The starting design is a 68-residue minibinder that lays its second and third helices against a bacterial adenosylcobinamide kinase. All structures and binding outcomes here are computed predictions, and none has been measured.

Target sequence: MPKELIFVLGGARSGKSAFAERLAALRQAQAGGRMLYVATAEALDADMESRIANHRRQRPPEWDTLEEPLHLVSALPDALQGYDTCLLDCLTLWVSNMLLGMEGSPHPSPPPEGEGINAEEEILAAARRLMEAYEQSPATWIVVSNEVGLGVVPPSRLGAAYRDALGRVNQAVAARADKVYFMVAGLALEMKSLGALPYAAVESPFDKPRIEE

Starting binder sequence: SAEVVREGDALFARLLRQADNDAQRTVVEKLRKVFDAMRAQGWSDAELRKSLEEFAEYFAYFKSRSGS

A model of the two together, with the target as the first chain:
């Protein structure tokens, strides 16, 4: 079967992780091959290590697991050798891990001429490099994330930065995905088969020469 | 100061009790690491307290997106 990028997106309690796991299992049953589960959760003490290990045991025992909370771009090319499908669970936490990793860093030198470096652009750059890793991979990727366009806008600087970063990451992945499943109330809607397209593909009559995004 | 450290410990314990899944627990632990790094860098008590407010709001937002 040809490789696919499949993006599973939904809100809290939408069924997105369960659907993504079922989709991965179905693909493995139909096409065969080896499955790599990529977890972005991190255990920082023994109690959390036990909870993560217990959740791991609830997945099929033949699925291998990579625990990589942060360095997906550098780790996945090597880790996916010999695998036909990966299930990446999840961008929601991966973006948080990157943002919080930057928040604790010492203050950098003054920014370059006229432009500041910000966490949102660094996170989006990492997401673009992750998509490049997908393009070079022979494997199918099933990627899970959360919708952030619905609900309360966070009032704090850090929460707003997270919402903006994840929103832009979700747009970048959805634009490149072959299939996008929107999960609502346990129902899966495959958006691209219904004619969904990246908004940037819609040319506005008011646009002048486009500036790339 | 010892007072702001106790305030931080109390917050992170409360957030951890509220966490429903491994992703939320990861966030609490990462926020604790950020707080500890800020203390090691010598941030003032006022700055640290402001950050604790932001951490509580950050967790609430993350939980609202990732709740089970």
């Amino acid at each position: 079967m040809p490789k696919e990028l499949i993006f599973v997106l939904g809100g809290a309690r939408s069924g997105k992780s369960a659907f993504a796991e079922r989709l991965a299992a179905l693909r493995q049953a139909q096409a065969g091959g080896r499955m790599l589960y990529v977890a972005t959760a991190e255990a920082l003490d023994a109690d959390m290590e036990s909870r993560i290990a217990n959740h791991r045991r609830q997945r099929p025992p033949e699925w291998d697991t990579l625990e990589e909370p942060l360095h997906l771009v550098s780790a996945l090319p090597d880790a996916l050798q010999g695998y036909d499908t990966c299930l990446l669970d999840c961008l929601t936490l991966w973006v948080s891990n990157m943002l919080l990793g930057m928040e604790g860093s010492p203050h950098p030198s003054p920014p370059p001429e006229g432009e500041g470096i910000n966490a949102e652009e660094e996170i989006l750059a990492a997401a673009r490099r992750l998509m490049e890793a997908y393009e070079q991979s022979p494997a199918t990727w099933i990627v899970v994330s959360n919708e952030v366009g619905l609900g309360v806008v966070p009032p704090s600087r850090l929460g707003a930065a997270y919402r903006d970063a994840l929103g832009r990451v979700n747009q970048a992945v959805a634009a490149r995905a072959d299939k996008v499943y929107f999960m609502v109330a346990g129902l899966a809607l495959e958006m691209k088969s219904l004619g969904a397209l990246p908004y940037a593909a819609v040319e506005s009559p008011f646009d002048k020469p486009r500036i790339e995004e | 100061s010892a007072e702001v450290v106790r305030e931080g410990d109390a917050l992170f314990a409360r957030l951890l009790r509220q966490a429903d899944n491994d992703a939320q627990r990861t966030v609490v632990e990462k926020l604790r690491k950020v707080f500890d790094a800020m203390r090691a860098q010598g941030w003032s008590d006022a700055e640290l307290r402001k950050s604790l407010e932001e951490f509580a709001e950050y967790f609430a937002y993350f939980k609202s997106r990732s709740g089970s």

Along the binder's second helix, K30 and K33 form salt bridges with target E42, while L31 and V34 rest against target L100. On the third helix, the rings of Y58, Y61 and F62 gather around target Y162, and the tail beyond them reaches target R13. Mutation positions always refer to the binder. Each candidate is compared with the parent sequence, meaning the best design up to that point.

Is predicted binding lower or higher after G to P at position 67 together with S to N at position 68? In the tail, G67 shares a backbone hydrogen bond with target R13, which S68 only grazes.

Much lower. The candidate cannot be placed reliably on the target, and neither mutation is kept. Proline restricts the backbone and lacks an amide hydrogen, which may disturb the tail, but its effect cannot be separated from that of the asparagine.

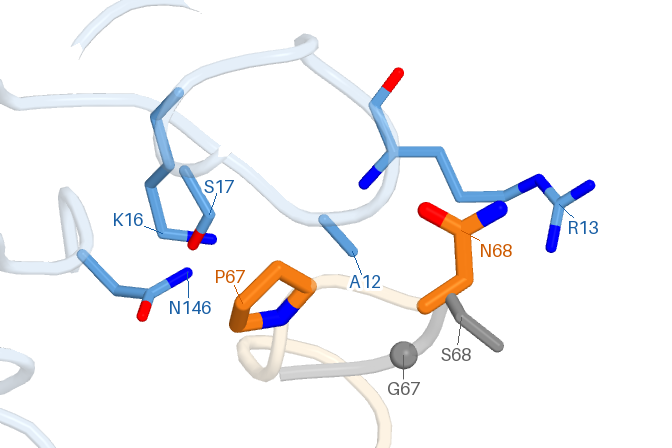
G to P at position 67 and S to N at position 68, overlaid on the parent pose near target R13 and K16, with old side chains gray, new ones orange and target residues blue. Throughout, dashed lines are the polar contacts of just the one model drawn; the description keeps to bonds found in a majority of the models.

Y61, on the third helix, lies against target P154, Y162 and R163. Does Y to G at position 61 undermine what the parent sequence does well?

Yes, predicted binding falls steeply, and no dependable arrangement of the complex emerges. Glycine removes the whole ring and tends to loosen helices, so both packing and local structure probably suffer.

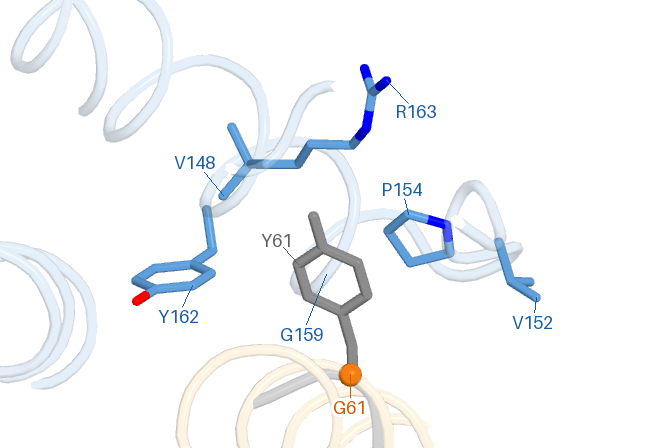
Y to G at position 61, laid onto the parent pose beside target P154, Y162 and R163.

K33, on the second helix, pairs with target E42. Is it true that K to E at position 33 gives poorer predicted binding?

Yes, far poorer, and the binder's position becomes uncertain. The likely cause is that an attraction to target E42 turns into a repulsion between two carboxylates.

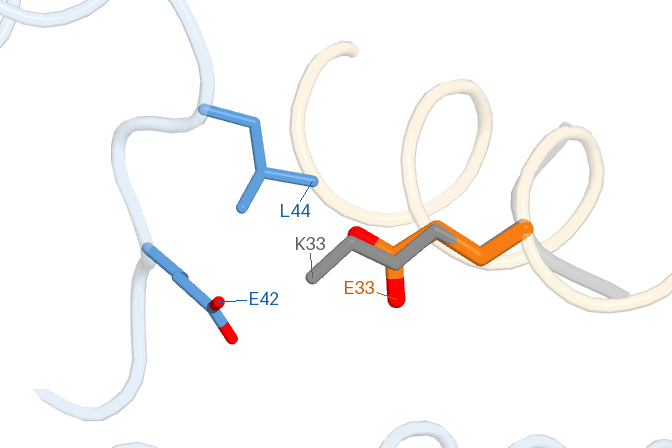
K to E at position 33, on the parent pose with target E42 and L44.

Consider S to N at position 66, a tail residue that just brushes target A12 and N146. Does it raise, lower or preserve binding?

It is predicted to lower it sharply, leaving no well-defined complex. The serine's faint contacts do not explain so large a loss, though the tail may need a small residue here.

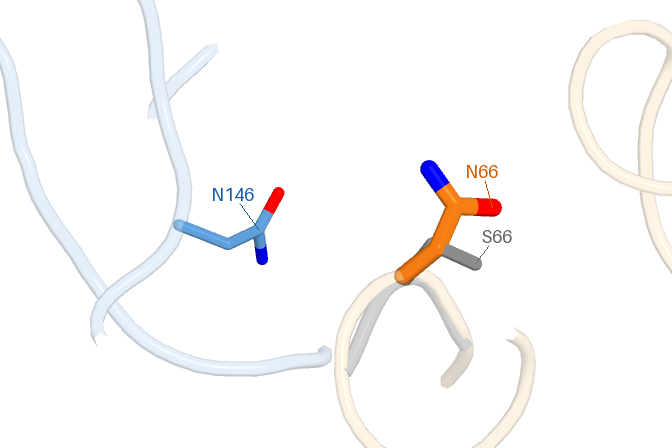
S to N at position 66, on the parent pose next to target N146.

How does G to K at position 67 rate, given the glycine's backbone hydrogen bond with target R13?

Very harmful to predicted binding, with no trustworthy placement of the binder. Both candidates that replace this glycine fare badly, which suggests that the tail relies on a backbone shape glycine adopts easily.

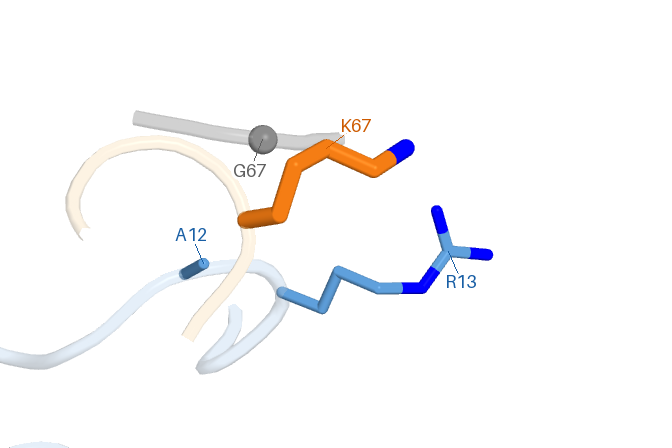
G to K at position 67, on the parent pose near target A12 and R13.

Is modelled binding lower or higher after K to E at position 30 plus R to K at position 65? K30, on the second helix, forms a salt bridge with target E42 and touches target N97 and L100. R65, ending the third helix, meets target V148 and hydrogen bonds with target N146 and E147.

Far lower, and the new contacts cannot be read with confidence. A negative charge facing target E42 is a plausible cause, as at position 33, although this pair does not isolate it.

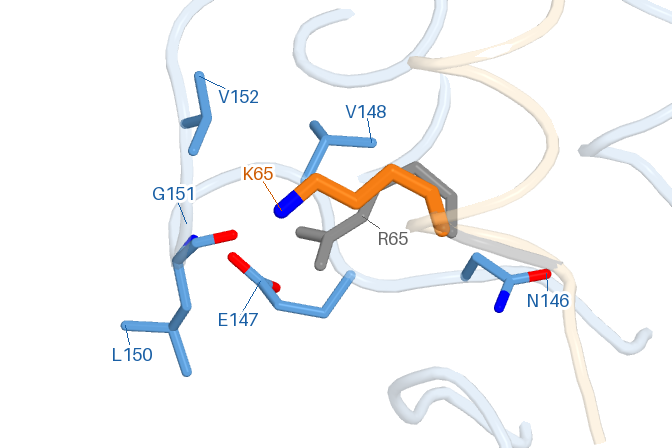
R to K at position 65, on the parent pose with target N146, E147 and V148.

R25, on the second helix, leans on target M48 and R51 despite sharing the latter's charge. Does R to D at position 25 undermine the parent sequence's predicted binding?

Yes, severely, and no clear binding mode remains. Removing a like-charge pairing might look helpful, but aspartate is probably too short to keep the packing, and the target's acidic D45 and D47 may repel it.

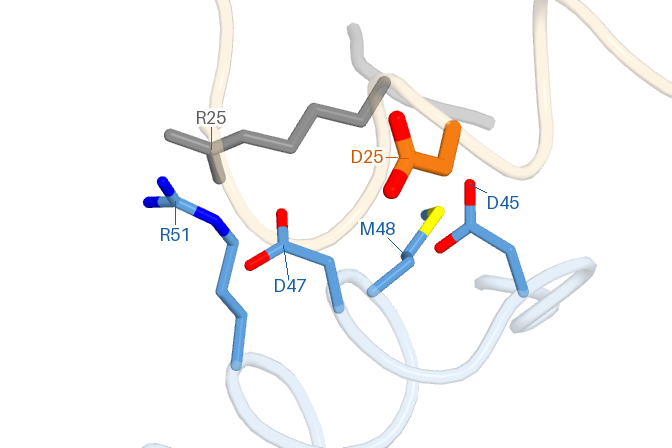
R to D at position 25, on the parent pose among target D45, D47, M48 and R51.

Y58, on the third helix, hydrogen bonds with target S96 amid target L99, L100, L158 and Y162. Would a colleague be justified in expecting weaker binding from Y to K at position 58?

Yes, the prediction is much weaker, with the docking left unresolved. Lysine presumably brings a charge into a largely hydrophobic pocket while failing to fill it as a ring does.

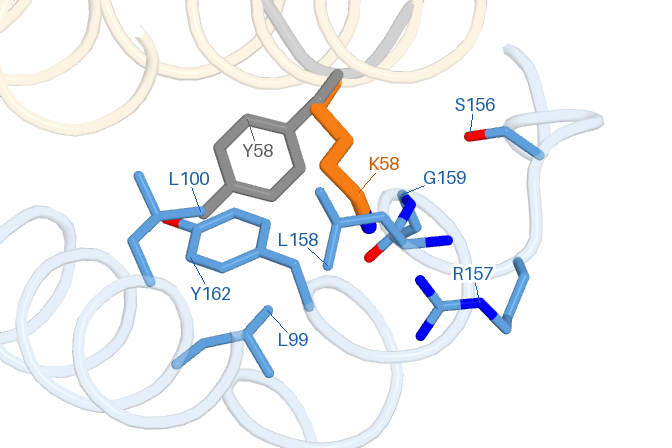
Y to K at position 58, on the parent pose with target L99, L100, L158 and Y162.

Take A to V at position 37, where the second helix sits against target G104. Is binding raised, lowered or preserved?

It is greatly lowered in the prediction, which offers no reliable fit. There may be room for little more than a methyl group here, and branched valine is also less comfortable in a helix.

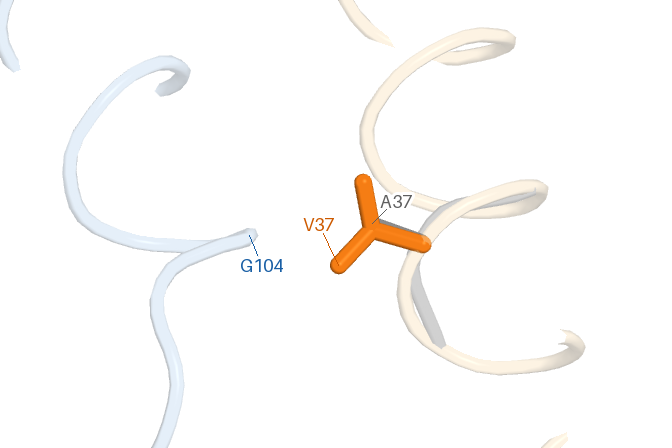
A to V at position 37, on the parent pose opposite target G104.

E54, on the third helix, touches target S156 and forms a salt bridge with target R157. How should E to Y at position 54 be rated?

As strongly harmful to computed binding, with the binder's location in doubt. Tyrosine gives up the negative charge and may be too bulky for this edge of the site.

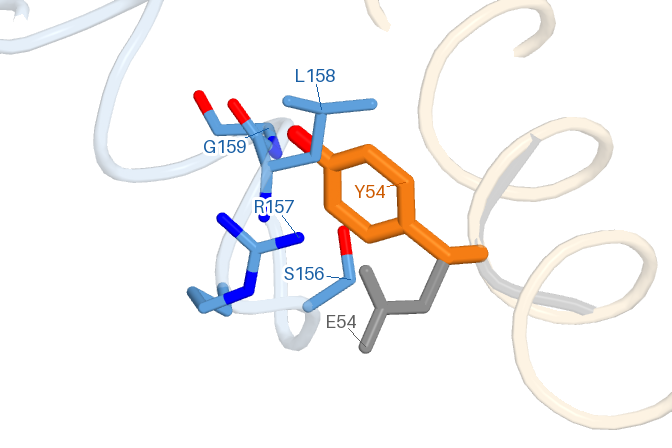
E to Y at position 54, on the parent pose beside target S156, R157 and L158.

Does predicted binding go down or up with S to F at position 64, late in the third helix, where serine makes only glancing contact with target A12?

Down, by a wide margin, and no convincing complex forms. The old contact does not account for this, but a large ring might crowd the nearby target loop. The starting design remains the parent sequence.

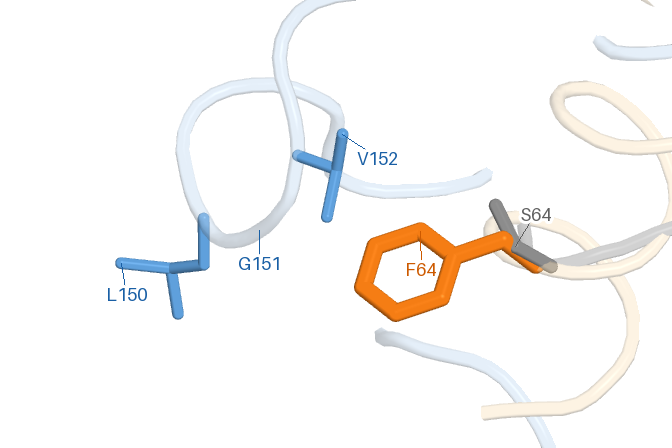
S to F at position 64, on the parent pose near target L150, G151 and V152.

L16, on the first helix, has no lasting contact with the target. Does L to Y at position 16 undermine what the parent sequence already achieves?

No, it builds on it, and predicted binding improves. Y16 hydrogen bonds with target D47 and rests on target M48, so its longer, hydroxyl-tipped side chain seems to bring the first helix into the interface. Elsewhere, binder Y58 gains contact with target G159, while binder Q41 loses its hydrogen bond to target G104. The mutation is carried forward.

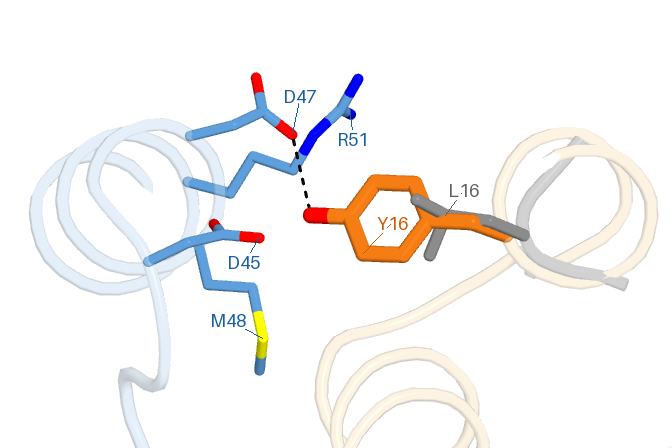
L to Y at position 16, with target D45, D47, M48 and R51.

Is it true that E to D at position 54 with F to I at position 62 weakens predicted binding? In the current parent sequence, E54 touches target L158 and hydrogen bonds to its backbone, while F62 nestles among target T92, L93, S96 and Y162.

Yes, greatly, and the pair is dropped. D54 makes hydrogen bonds with target S156, R157 and L158, plus a salt bridge to that arginine, but I62 reaches only target Y162. Binder R65 gains a backbone bond with target A12, while the tail loses those it had with target G15 and K16. Lost aromatic packing may outweigh the added polar contacts, though the two mutations are not separated here.

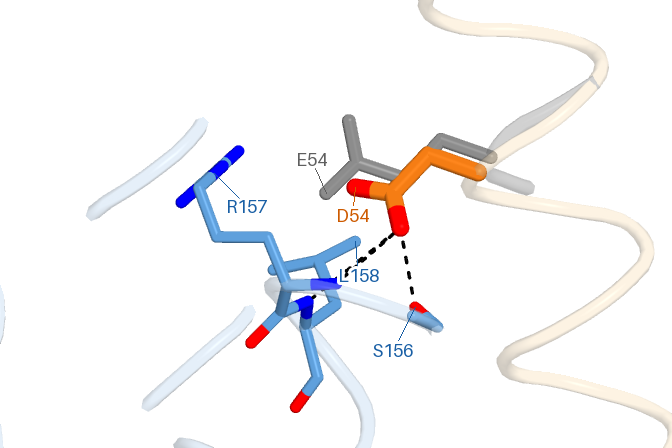
E to D at position 54, with target S156, R157 and L158.

Consider R to K at position 25 alongside E to H at position 54, where R25 lies on target M48 and R51 and E54 engages target L158. Does the pair raise, lower or preserve binding?

It lowers predicted binding drastically, leaving the new contacts unknown. Lysine keeps the charge but lacks arginine's broad, flat tip, and histidine replaces an acid with a ring. Either could be responsible, and neither is retained.

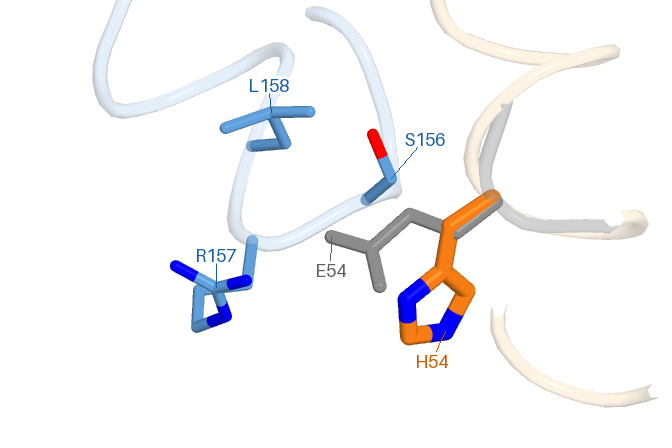
E to H at position 54, on the parent pose near target S156, R157 and L158.

How does R to I at position 65 rate? At present, R65 hydrogen bonds through its backbone with target N146, and also bonds to the backbones of target E147 and L150.

Highly beneficial to predicted binding, and it joins Y16 in the parent sequence. I65 keeps the bond to target N146, trades the other two for a backbone bond with target A12, and settles against target Y162. A compact hydrophobic side chain probably extends the cluster around that tyrosine. Farther away, binder Y16 and D22 lose their packing on target M48 and I52 respectively, and binder E29 is no longer close to the like-charged target D45.

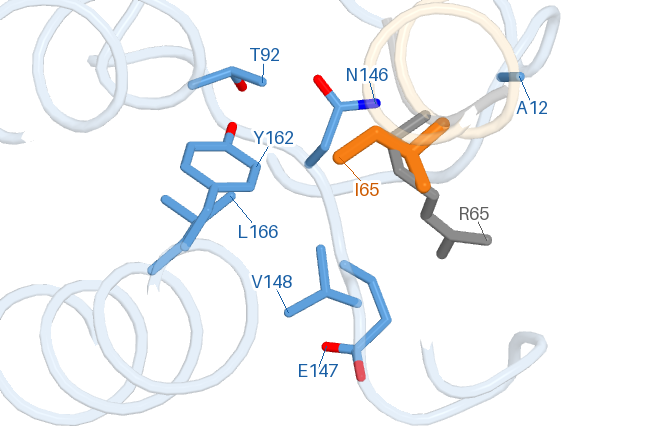
R to I at position 65, with target A12, N146, E147 and Y162.

Y58 now hydrogen bonds with target S96 and contacts target L100, L158, G159 and Y162. Does Y to F at position 58 undermine that arrangement?

Yes, predicted binding is weaker, so tyrosine stays. F58 still meets target L158, G159 and Y162 but loses target S96 and L100, and binder E54 stops packing against target L158. Together with the lysine result, this suggests that both the ring and its hydroxyl matter.

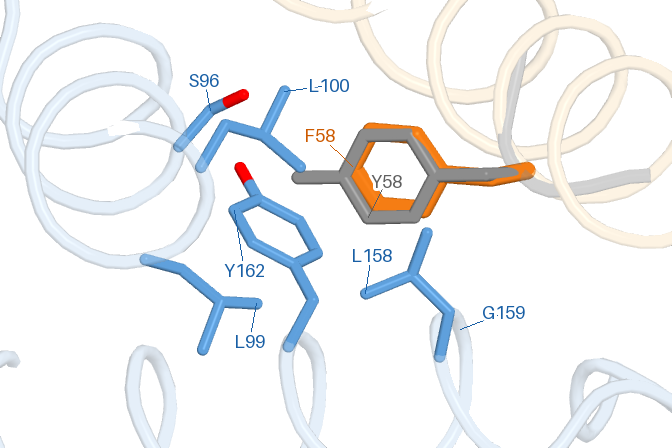
Y to F at position 58, with target S96, L100, L158 and Y162.

Does E to D at position 54, on its own, undermine the parent sequence? Here E54 forms a salt bridge with target R157, touches and hydrogen bonds with target L158, and sits near the like-charged target E103.

No, predicted binding keeps pace, although the mutation is not adopted. The shorter D54 merely skims target S156, so the glutamate's particular contacts appear dispensable, perhaps because their loss is offset by less repulsion from target E103. This points toward isoleucine 62 as the trouble in the earlier pair, though that parent sequence was different.

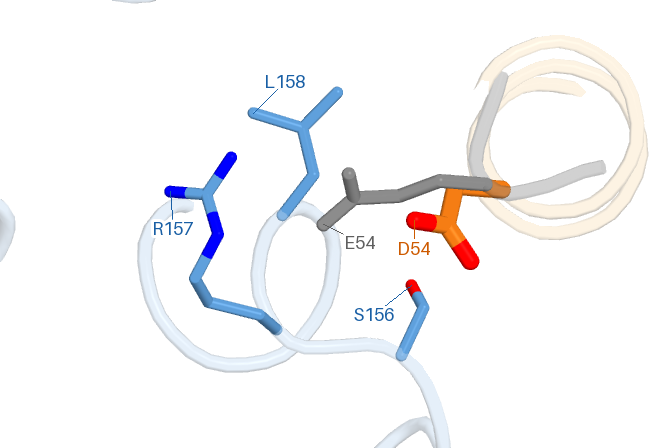
E to D at position 54, beside target S156, R157 and L158.

Suppose a colleague expects poorer binding from E to G at position 29 combined with M to R at position 38. Both lie on the second helix, where E29 rests on target L44 and M38 has no consistent partner on the target. Does the prediction agree?

No, binding is predicted to be stronger, and both mutations are kept. G29 hardly reaches target L44, while R38 forms a salt bridge with target E103 despite lying near target R157. Binder D22 also gains a hydrogen bond to target H55. The new charge pair is a plausible contributor, but neither mutation is tested alone.

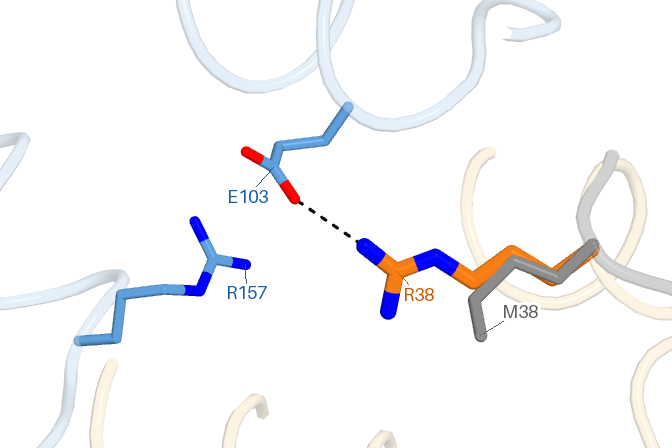
M to R at position 38, with target E103 and R157.

Which design comes out best overall?

It is the one carrying Y16, G29, R38 and I65. Its interface is modelled with confidence, and its predicted binding is far better than that of the starting design.

Final binder sequence: SAEVVREGDALFARLYRQADNDAQRTVVGKLRKVFDARRAQGWSDAELRKSLEEFAEYFAYFKSISGS

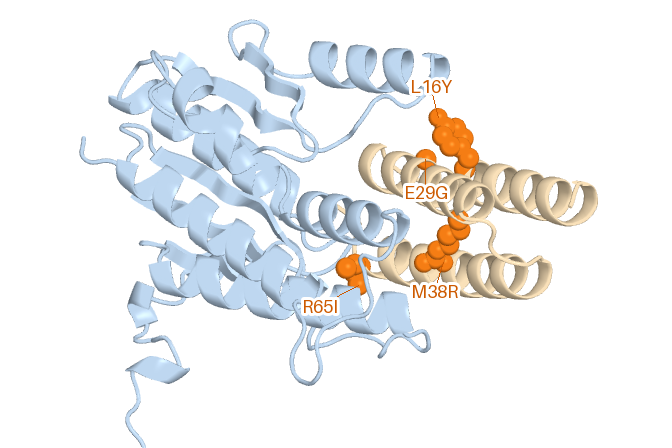
The whole final complex, with the target pale blue, the binder pale orange and the side chains that differ from the start as orange spheres.

What does this target want from a binder?

The predictions favor a hydrophobic cluster around target Y162, supplied by binder Y58, Y61, F62 and I65. Position 58 does best with a tyrosine, whose hydroxyl reaches target S96, and position 65 does better with isoleucine than with arginine. On the second helix, they favor positive side chains at 30 and 33 facing target E42, arginine at 25 and a small alanine at 37, with L31 and V34 covering target L100. Tyrosine at 16 extends the interface to target D47. Arginine at 38, facing target E103, is supported only in combination with glycine at 29.

The predictions argue against acids at binder positions 25 and 33, and probably 30, and against removing the rings at 58, 61 and probably 62. Position 54 accepts either glutamate or aspartate, whereas the candidates with a ring there fare badly. Near the tail, where the binder meets the target largely through its backbone, they favor keeping S64, S66 and G67 and avoiding larger side chains.